# Swapping residues in a minibinder against ribosomal RNA small subunit methyltransferase B

The target, from Enterobacterales, possibly a single domain of the enzyme: MKNNYNLRSIAAQTIGQVLDQGQSLSTLLPALNNKISDKDRALLQELCFGTLRVLPQLEWCIQQLMAKPMVGKQRTLHYLLMVGMYQLLYTRIPAHAAWRKRSMARWR

The starting binder, an 82-residue minibinder: MSMKEIIKILKRFILYFLKHLKKLDKELAKKVFKILKKYFKKGGDGEFFEKLDFDKDLDDLDDDEDPYVNAVGKNNARDFAA

Predicted complex (target, then binder):
């Protein structure tokens, strides 16, 4: 973890600050720019914006496996699962635009 | 893609997430496993995890079906233990 960092963990923590602490990505992401490489900065922004863009869909998906919501200090693990699901679903679902337009109302 | 297919993908994601985490830090992976077992459903869509043997079933996962082949991610759950 020294000069190597985990972008998914950083994304999960950043998303938690937005959702749980009311901060904005426009404030949080520039503060991280000098700690990550230029190439990784684009991926971090994609993970953060993308996960938040489809958050209701990801939340619905994870709720299908859960008996009760993850709370307290487990919230970052919850967001990490959502970030991982975003990356897999986005690369595994070729029609993601149609998925975004119709997804939650039809899948309930 | 159908809802059943998406749920199947999610189940595989969870299993391979734990497999990769176990390779990085077995004790942290065991903590995460126990946390997820506490929150996941019993029966139904949670059955895949309810009957999972942490020491045996994760090592038996087929690497050719690993959805993380194109993914980059390490030490994700370590920060959650803090």
């Amino acid at each position: 973890m020294k000069n190597n960092y985990n972008l998914r963990s950083i994304a999960a923590q950043t998303i938690g600050q937005v959702l749980d602490q009311g901060q904005s990505l426009s404030t949080l992401l520039p503060a991280l720019n000098n700690k990550i490489s230029d190439k990784d900065r684009a991926l971090l922004q994609e993970l953060c914006f993308g996960t938040l863009r489809v958050l209701p869909q990801l939340e619905w998906c994870i709720q299908q496996l859960m008996a009760k919501p993850m709370v307290g200090k487990q919230r970052t693990l919850h967001y990490l699962l959502m970030v991982g699901m975003y990356q897999l679903l986005y690369t595994r679902i070729p029609a993601h635009a149609a998925w975004r337009k119709r997804s939650m109302a039809r899948w309930r | 893609m159908s809802m059943k297919e998406i749920i199947k993908i999610l189940k595989r994601f969870i299993l391979y997430f734990l497999k990769h985490l176990k390779k990085l830090d077995k004790e942290l992976a065991k903590k995460v496993f126990k946390i997820l077992k506490k929150y996941f459903k019993k029966g139904g869509d949670g059955e895949f995890f309810e009957k999972l043997d942490f020491d045996k079933d994760l090592d038996d996962l087929d690497d050719d079906e690993d959805p993380y082949v194109n993914a980059v991610g390490k030490n994700n759950a370590r920060d959650f233990a803090a």

The target site is largely helical. Its nonpolar side chains include W60, L65, L77, L80, L81, M85 and L88, a loop runs from M66 to V71, and N6, R8 and S9 form a polar patch near the N-terminus. The binder starts with helices 1 and 2, the loop after helix 2 and parts of helices 3 and 4 against the target.

Every structure and binding effect described here is a computed prediction, not a measurement. Each step makes one swap in the current lead, the best design so far, and is compared with it.

## Step 1: N76V

Q: How does the N76V variant compare with the starting binder in predicted affinity?

A: It is predicted to outperform it by a wide margin and becomes the current lead. In helix 4, the binder's N76 only grazes target R8, whereas V76 rests against target L80. A nonpolar side chain probably suits that leucine better than an amide does. The binder also shifts, so the gain may be spread out: its I6, F17 and L36 pick up target L89, L77 and M70, while its contacts with target W107 and the one from its F48 to target L65 disappear.

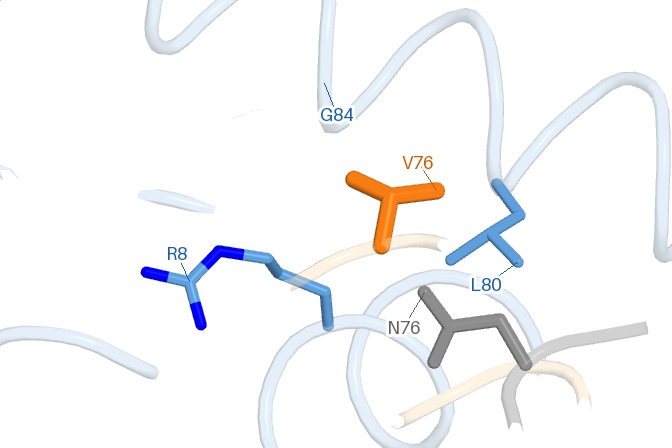
N76V near target R8, L80 and G84, with the old binder laid onto the new pose, the old side chain gray, the new one orange and target residues blue. Here and below, any dashes link polar atoms that lie close in one sampled model; the discussion ignores those that don't recur across predictions.

## Step 2: I35L

Q: Does I35L weaken or strengthen the modelled association?

A: Neither, by the prediction, so I35 stays. Both side chains lie against target Q74 from helix 2, and the binder's F48 regains target L65. The two isomers seem to cover this spot about equally well.

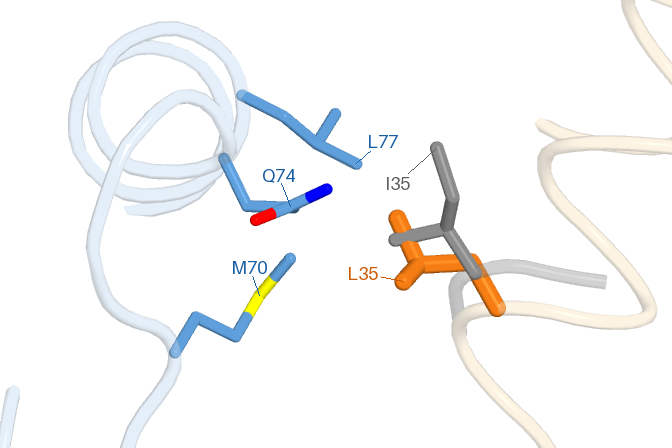
I35L with target M70, Q74 and L77.

## Step 3: K41E

Q: Suppose K41E is introduced. What happens to binding?

A: It is expected to weaken, and the swap is dropped. From the loop after helix 2, the binder's K41 lies along target Q64 to A67, hydrogen bonds to the backbone of Q63 and Q64, and pairs its own backbone with that of L65. E41 keeps no lasting contact. Lysine can donate hydrogen bonds to backbone carbonyls, which a negatively charged glutamate would likely repel.

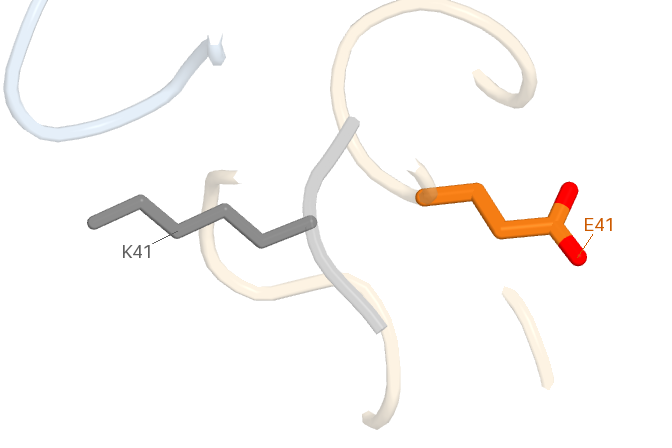
K41E, with the old binder laid onto the new pose and no target residue near enough to draw.

## Step 4: Y39M

Q: What happens to binding in the Y39M variant?

A: It is predicted to go down, so Y39 remains. This helix 2 tyrosine covers target M66, K68, P69 and M70 and makes a backbone hydrogen bond with A67. Methionine keeps most of that, adding target Q74 and a backbone bond with K68, but loses P69. The binder's L36 also leaves target M70. A flat ring may fit the proline-containing loop better than a flexible chain.

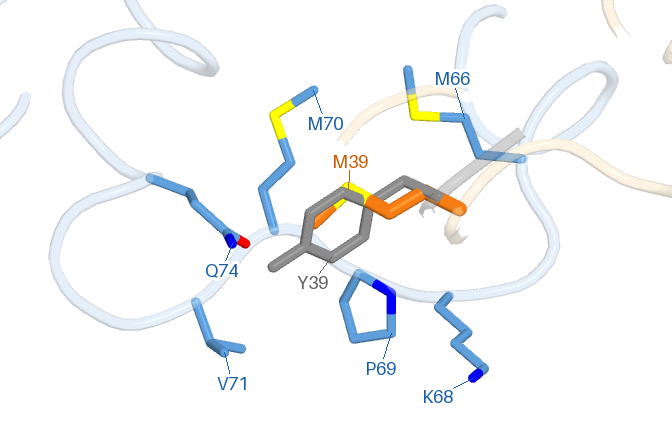
Y39M with target M66, K68, P69, M70, V71 and Q74.

## Step 5: F80L

Q: Does F80L make this a weaker binder?

A: No, it is predicted to be stronger and becomes the current lead. The binder's F80, in helix 4, touches target L77 and L80. Its leucine replacement touches only target L80, and the binder's F17 loses target L77 too. These losses do not explain the gain, though the smaller side chain may settle more easily.

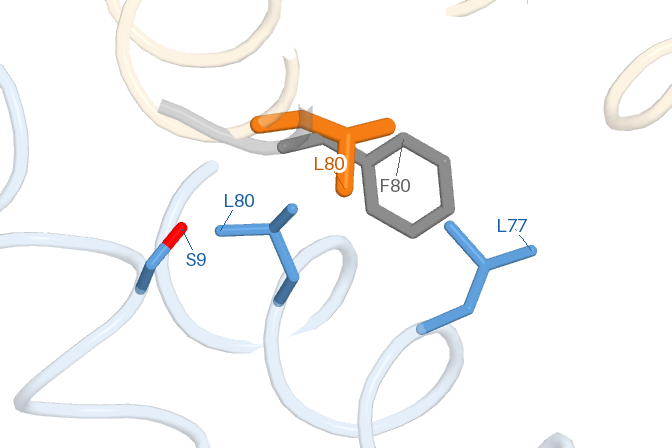
F80L with target S9, L77 and L80.

## Step 6: L80E

Q: How does L80E alter the way the binder recognises the target?

A: Predicted recognition worsens sharply, and leucine is kept. The binder's L80 sits against target L80, but glutamate finds no steady partner. The pose shifts, with new helix 1 contacts but broken links from binder L36, Y39 and K41 to target M70, M66 and Q63. A charge is probably costly on this nonpolar patch.

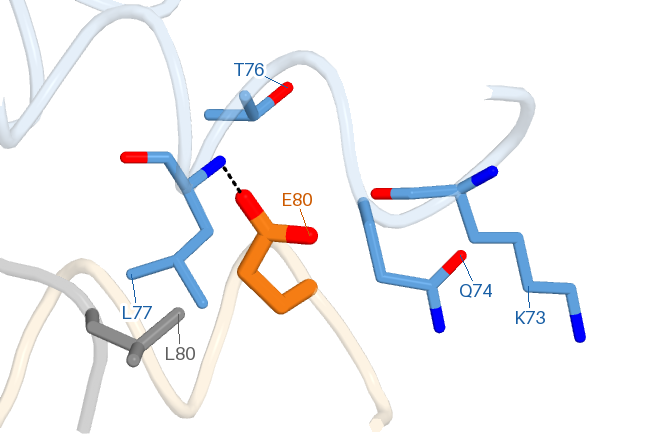
L80E near target K73, Q74, T76 and L77, with the old binder laid onto the new pose.

## Step 7: Y68F

Q: How does Y68F compare with the current lead in affinity?

A: It falls far short in the prediction and is set aside. The binder's Y68, in helix 4, hydrogen bonds to the backbone of target Q87 and leans on L88 and I93. F68 touches target L88 and R92 without that bond, and binder Y39 and K41 lose their links to target M66 and Q63. The trouble may be a bulky ring left in place without its polar anchor.

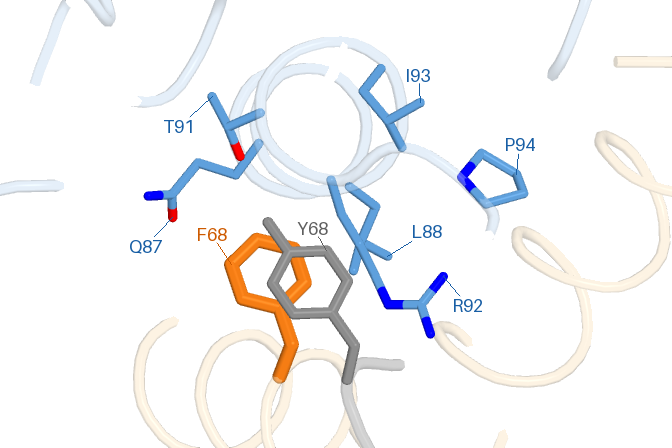
Y68F with target Q87, L88, T91, R92, I93 and P94.

## Step 8: H20Y

Q: Does H20Y strengthen or weaken the association?

A: It is predicted to do neither, and H20 stays. This helix 1 position has no persistent target contact with either ring, which probably explains the indifference.

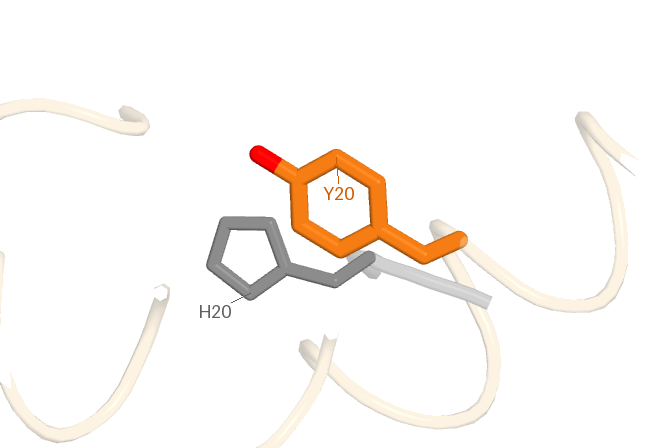
H20Y, with no target residue near enough to draw.

## Step 9: L10Q

Q: Suppose the binder carries L10Q. What becomes of its binding?

A: It is expected to improve, and this variant becomes the current lead. In helix 1, L10 lies against target C61 and M85. Glutamine keeps both, adds L65 and hydrogen bonds to the backbone of C61 and I62. Those bonds plausibly repay the cost of placing an amide among nonpolar neighbours. Elsewhere, binder I7, I35 and F48 gain target W60, L77 and L65, while binder L36, Y39 and K41 lose M70, M66 and Q63.

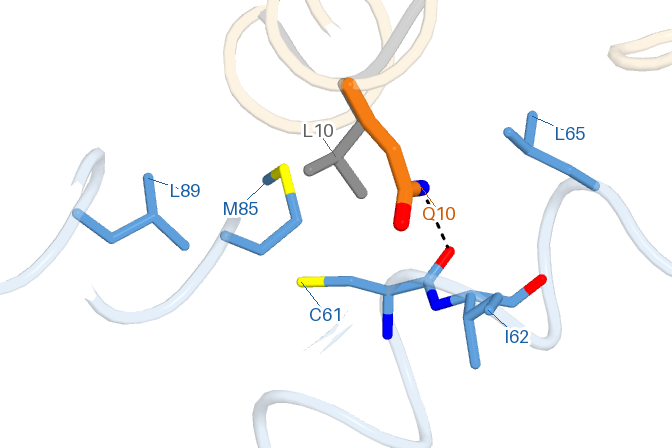
L10Q with target C61, I62, L65, M85 and L89.

## Step 10: D79N

Q: What happens to binding with D79N?

A: Predicted binding drops steeply, with no reliable pose, so D79 is retained. This helix 4 aspartate sits against target N6 and R8, forms a salt bridge with R8 and hydrogen bonds to its backbone, while its own backbone bonds to target S9. Asparagine is similar in shape but neutral, which suggests that the charge matters.

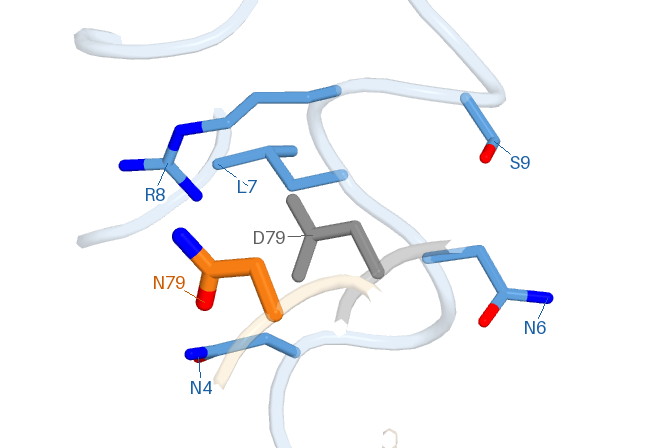
D79N near target N4, N6, L7, R8 and S9, with the variant laid onto the earlier design's pose.

## Step 11: I6V

Q: Is the I6V variant a weaker binder?

A: It is predicted to be about equivalent, and I6 stays. From helix 1, the isoleucine only brushes target W60, C61, M85 and L89, while valine settles against L89. So loose a fit apparently has little need of the extra carbon.

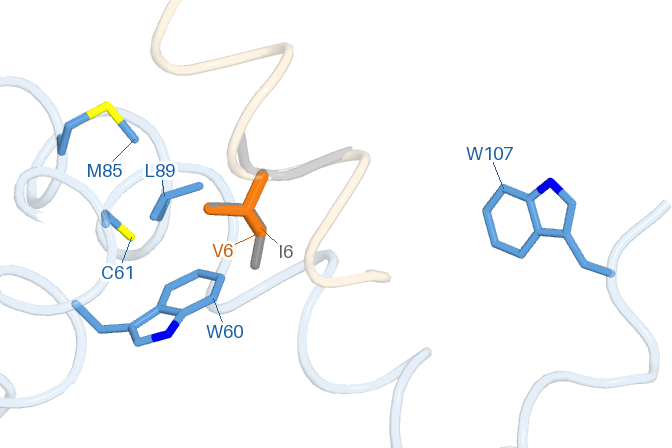
I6V with target W60, C61, M85, L89 and W107.

## Step 12: D45P

Q: How does D45P affect recognition of the target?

A: Modelled recognition worsens, and the swap is discarded. Both residues only skim target Q64 and L65 from a binder loop. Binder I6 and I9 gain contacts, but I7 and I35 lose target W60 and L77, and K41 loses its hydrogen bond to the backbone of target Q64. Proline's rigidity may act indirectly by reshaping the loop.

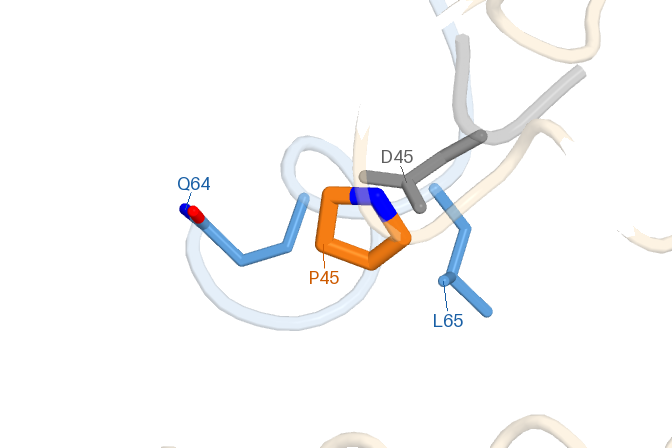
D45P with target Q64 and L65.

## Step 13: K38R

Q: How does K38R measure up against the current lead?

A: Its predicted affinity matches closely, so K38 remains. Either residue makes only glancing contact with target K68 from helix 2, although binder I35 loses target L77. Trading one positive side chain for another at the rim seems to matter little.

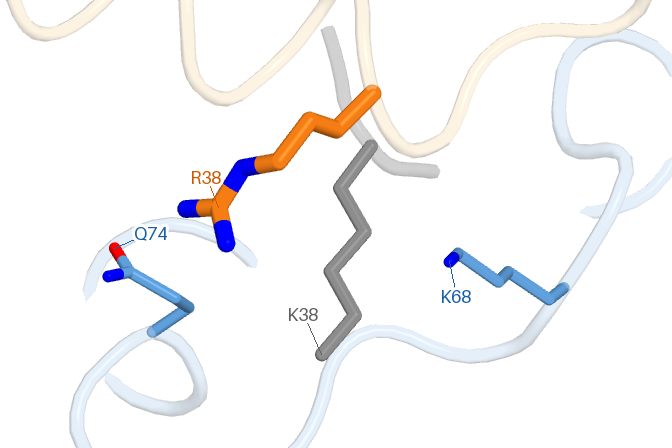
K38R with target K68 and Q74.

## Step 14: Y68A

Q: Does Y68A weaken or strengthen the association?

A: Neither, according to the prediction, and Y68 is kept. Alanine gives up the tyrosine's hydrogen bond to target Q87 and its packing against L88 and R92, only grazing L88, I93, H96 and W99. Binder P67 gains target H96, and binder I35 loses L77. The hydrogen bond therefore appears dispensable when the ring goes too, although Y68F was tried in an earlier lead and the contacts do not settle the contrast.

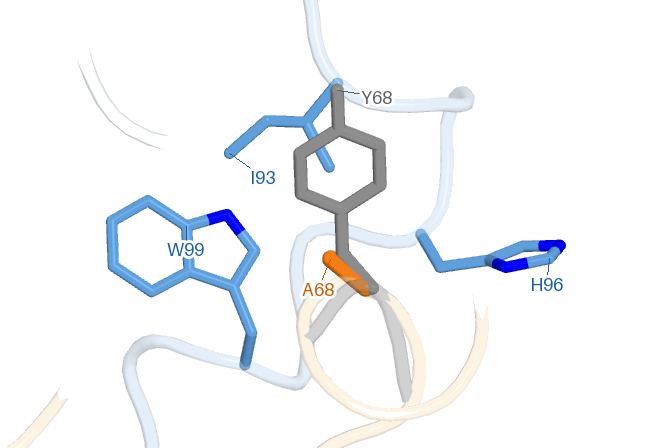
Y68A near target I93, H96 and W99, with the old binder laid onto the new pose.

## Step 15: K41R

Q: Suppose K41R is introduced. How does binding respond?

A: Little change is expected, so K41 stays. Arginine keeps the backbone pairing with target L65 and extends lysine's hydrogen bonding from the backbone of Q64 to that of Q63 and M66. Other contacts come and go, including a lost bond from binder Q10 to target I62. Together with K41E, this suggests that either long, positive hydrogen bond donor serves.

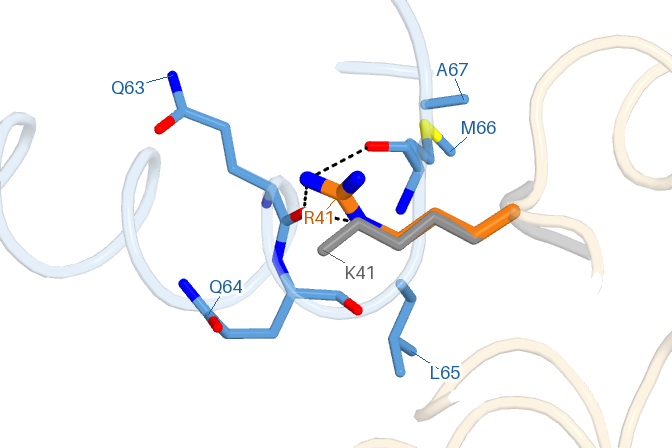
K41R with target Q63, Q64, L65, M66 and A67.

## Step 16: F13W

Q: What happens to binding in the F13W variant?

A: It is predicted to fall heavily, with no dependable pose, and F13 is retained. This helix 1 ring nestles among target L81, G84, M85 and L88. Glycine's lack of a side chain probably leaves a hollow that fits phenylalanine but is too tight for tryptophan.

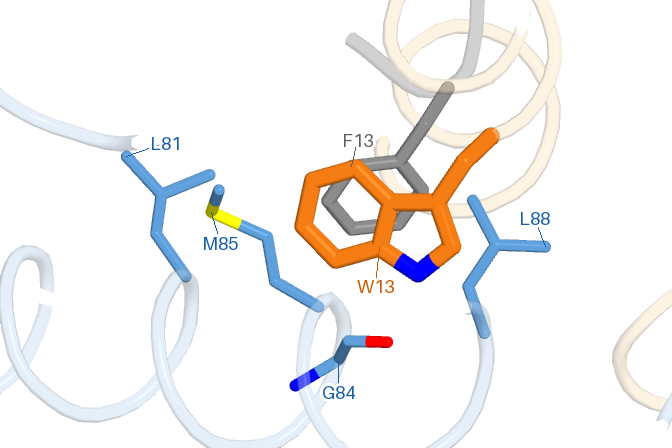
F13W with target L81, G84, M85 and L88.

## Step 17: Y39E

Q: Does Y39E make this a weaker binder?

A: Yes, much weaker in the prediction, so Y39 stays. The tyrosine covers target K68, P69 and M70 and makes a backbone bond with A67, whereas the glutamate variant yields no trustworthy pose. Despite the nearby lysine, this loop seems to prefer a broad, mostly nonpolar partner, as Y39M also suggests.

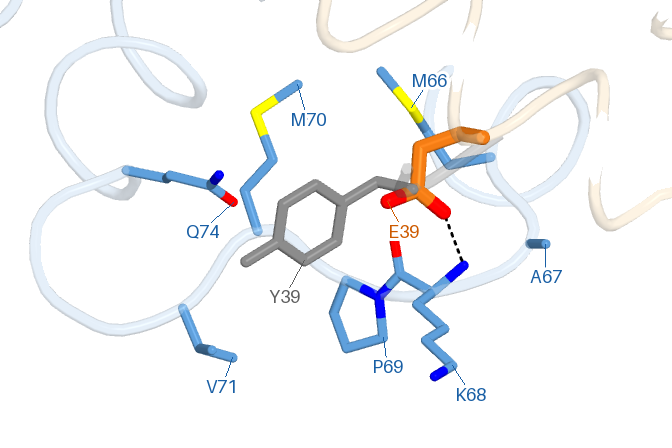
Y39E with target M66, A67, K68, P69, M70, V71 and Q74.

## Step 18: N75G

Q: How does N75G alter recognition of the target?

A: Predicted recognition worsens greatly, and N75 is kept. The asparagine lies against target R8, and with glycine no convincing pose emerges. Beyond removing that side chain, glycine may loosen helix 4, which also carries the binder's V76, D79 and L80.

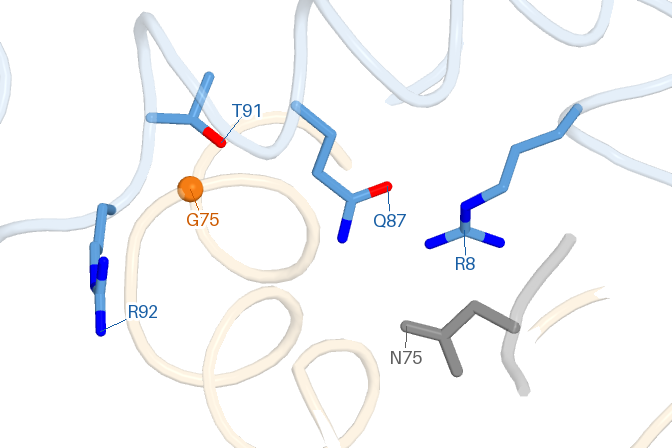
N75G near target R8, Q87, T91 and R92, with the variant laid onto the earlier design's pose.

## The resulting design

The best design overall carries N76V, F80L and L10Q: MSMKEIIKIQKRFILYFLKHLKKLDKELAKKVFKILKKYFKKGGDGEFFEKLDFDKDLDDLDDDEDPYVNAVGKNVARDLAA

It is predicted to bind far better than the starting binder, and its interface is modelled with confidence.

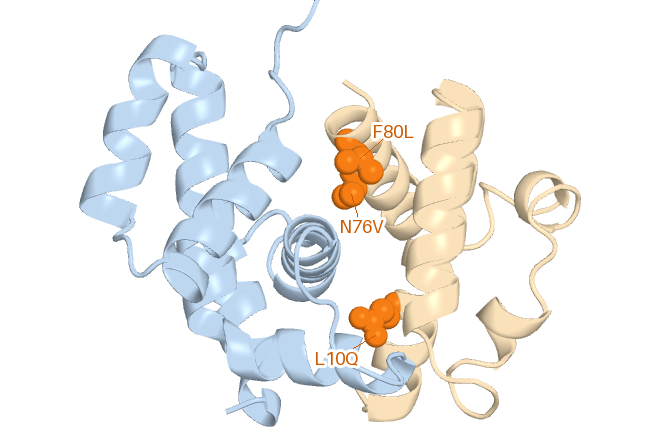
The whole final complex, with the target pale blue, the binder pale orange and side chains that differ from the start as orange spheres.

## What this target wants from a binder

The predictions favor aliphatic side chains at binder positions 76 and 80, valine and leucine here, against target L80. Next to them, they favor aspartate at 79 and asparagine at 75, facing target R8. In helix 1, they favor phenylalanine at 13, over target G84, and glutamine at 10, reaching the backbone of target C61 and I62. Along target Q64 to M70, they favor tyrosine at binder position 39 and lysine or arginine at 41.

Conservative swaps at binder positions 6, 35 and 38 make little predicted difference, and neither does tyrosine at 20. Position 68 accepts tyrosine or alanine but fares badly with phenylalanine.

The predictions argue against glutamate at 39, 41 or 80, methionine at 39, tryptophan at 13, losing the charge at 79, proline at 45 and glycine at 75.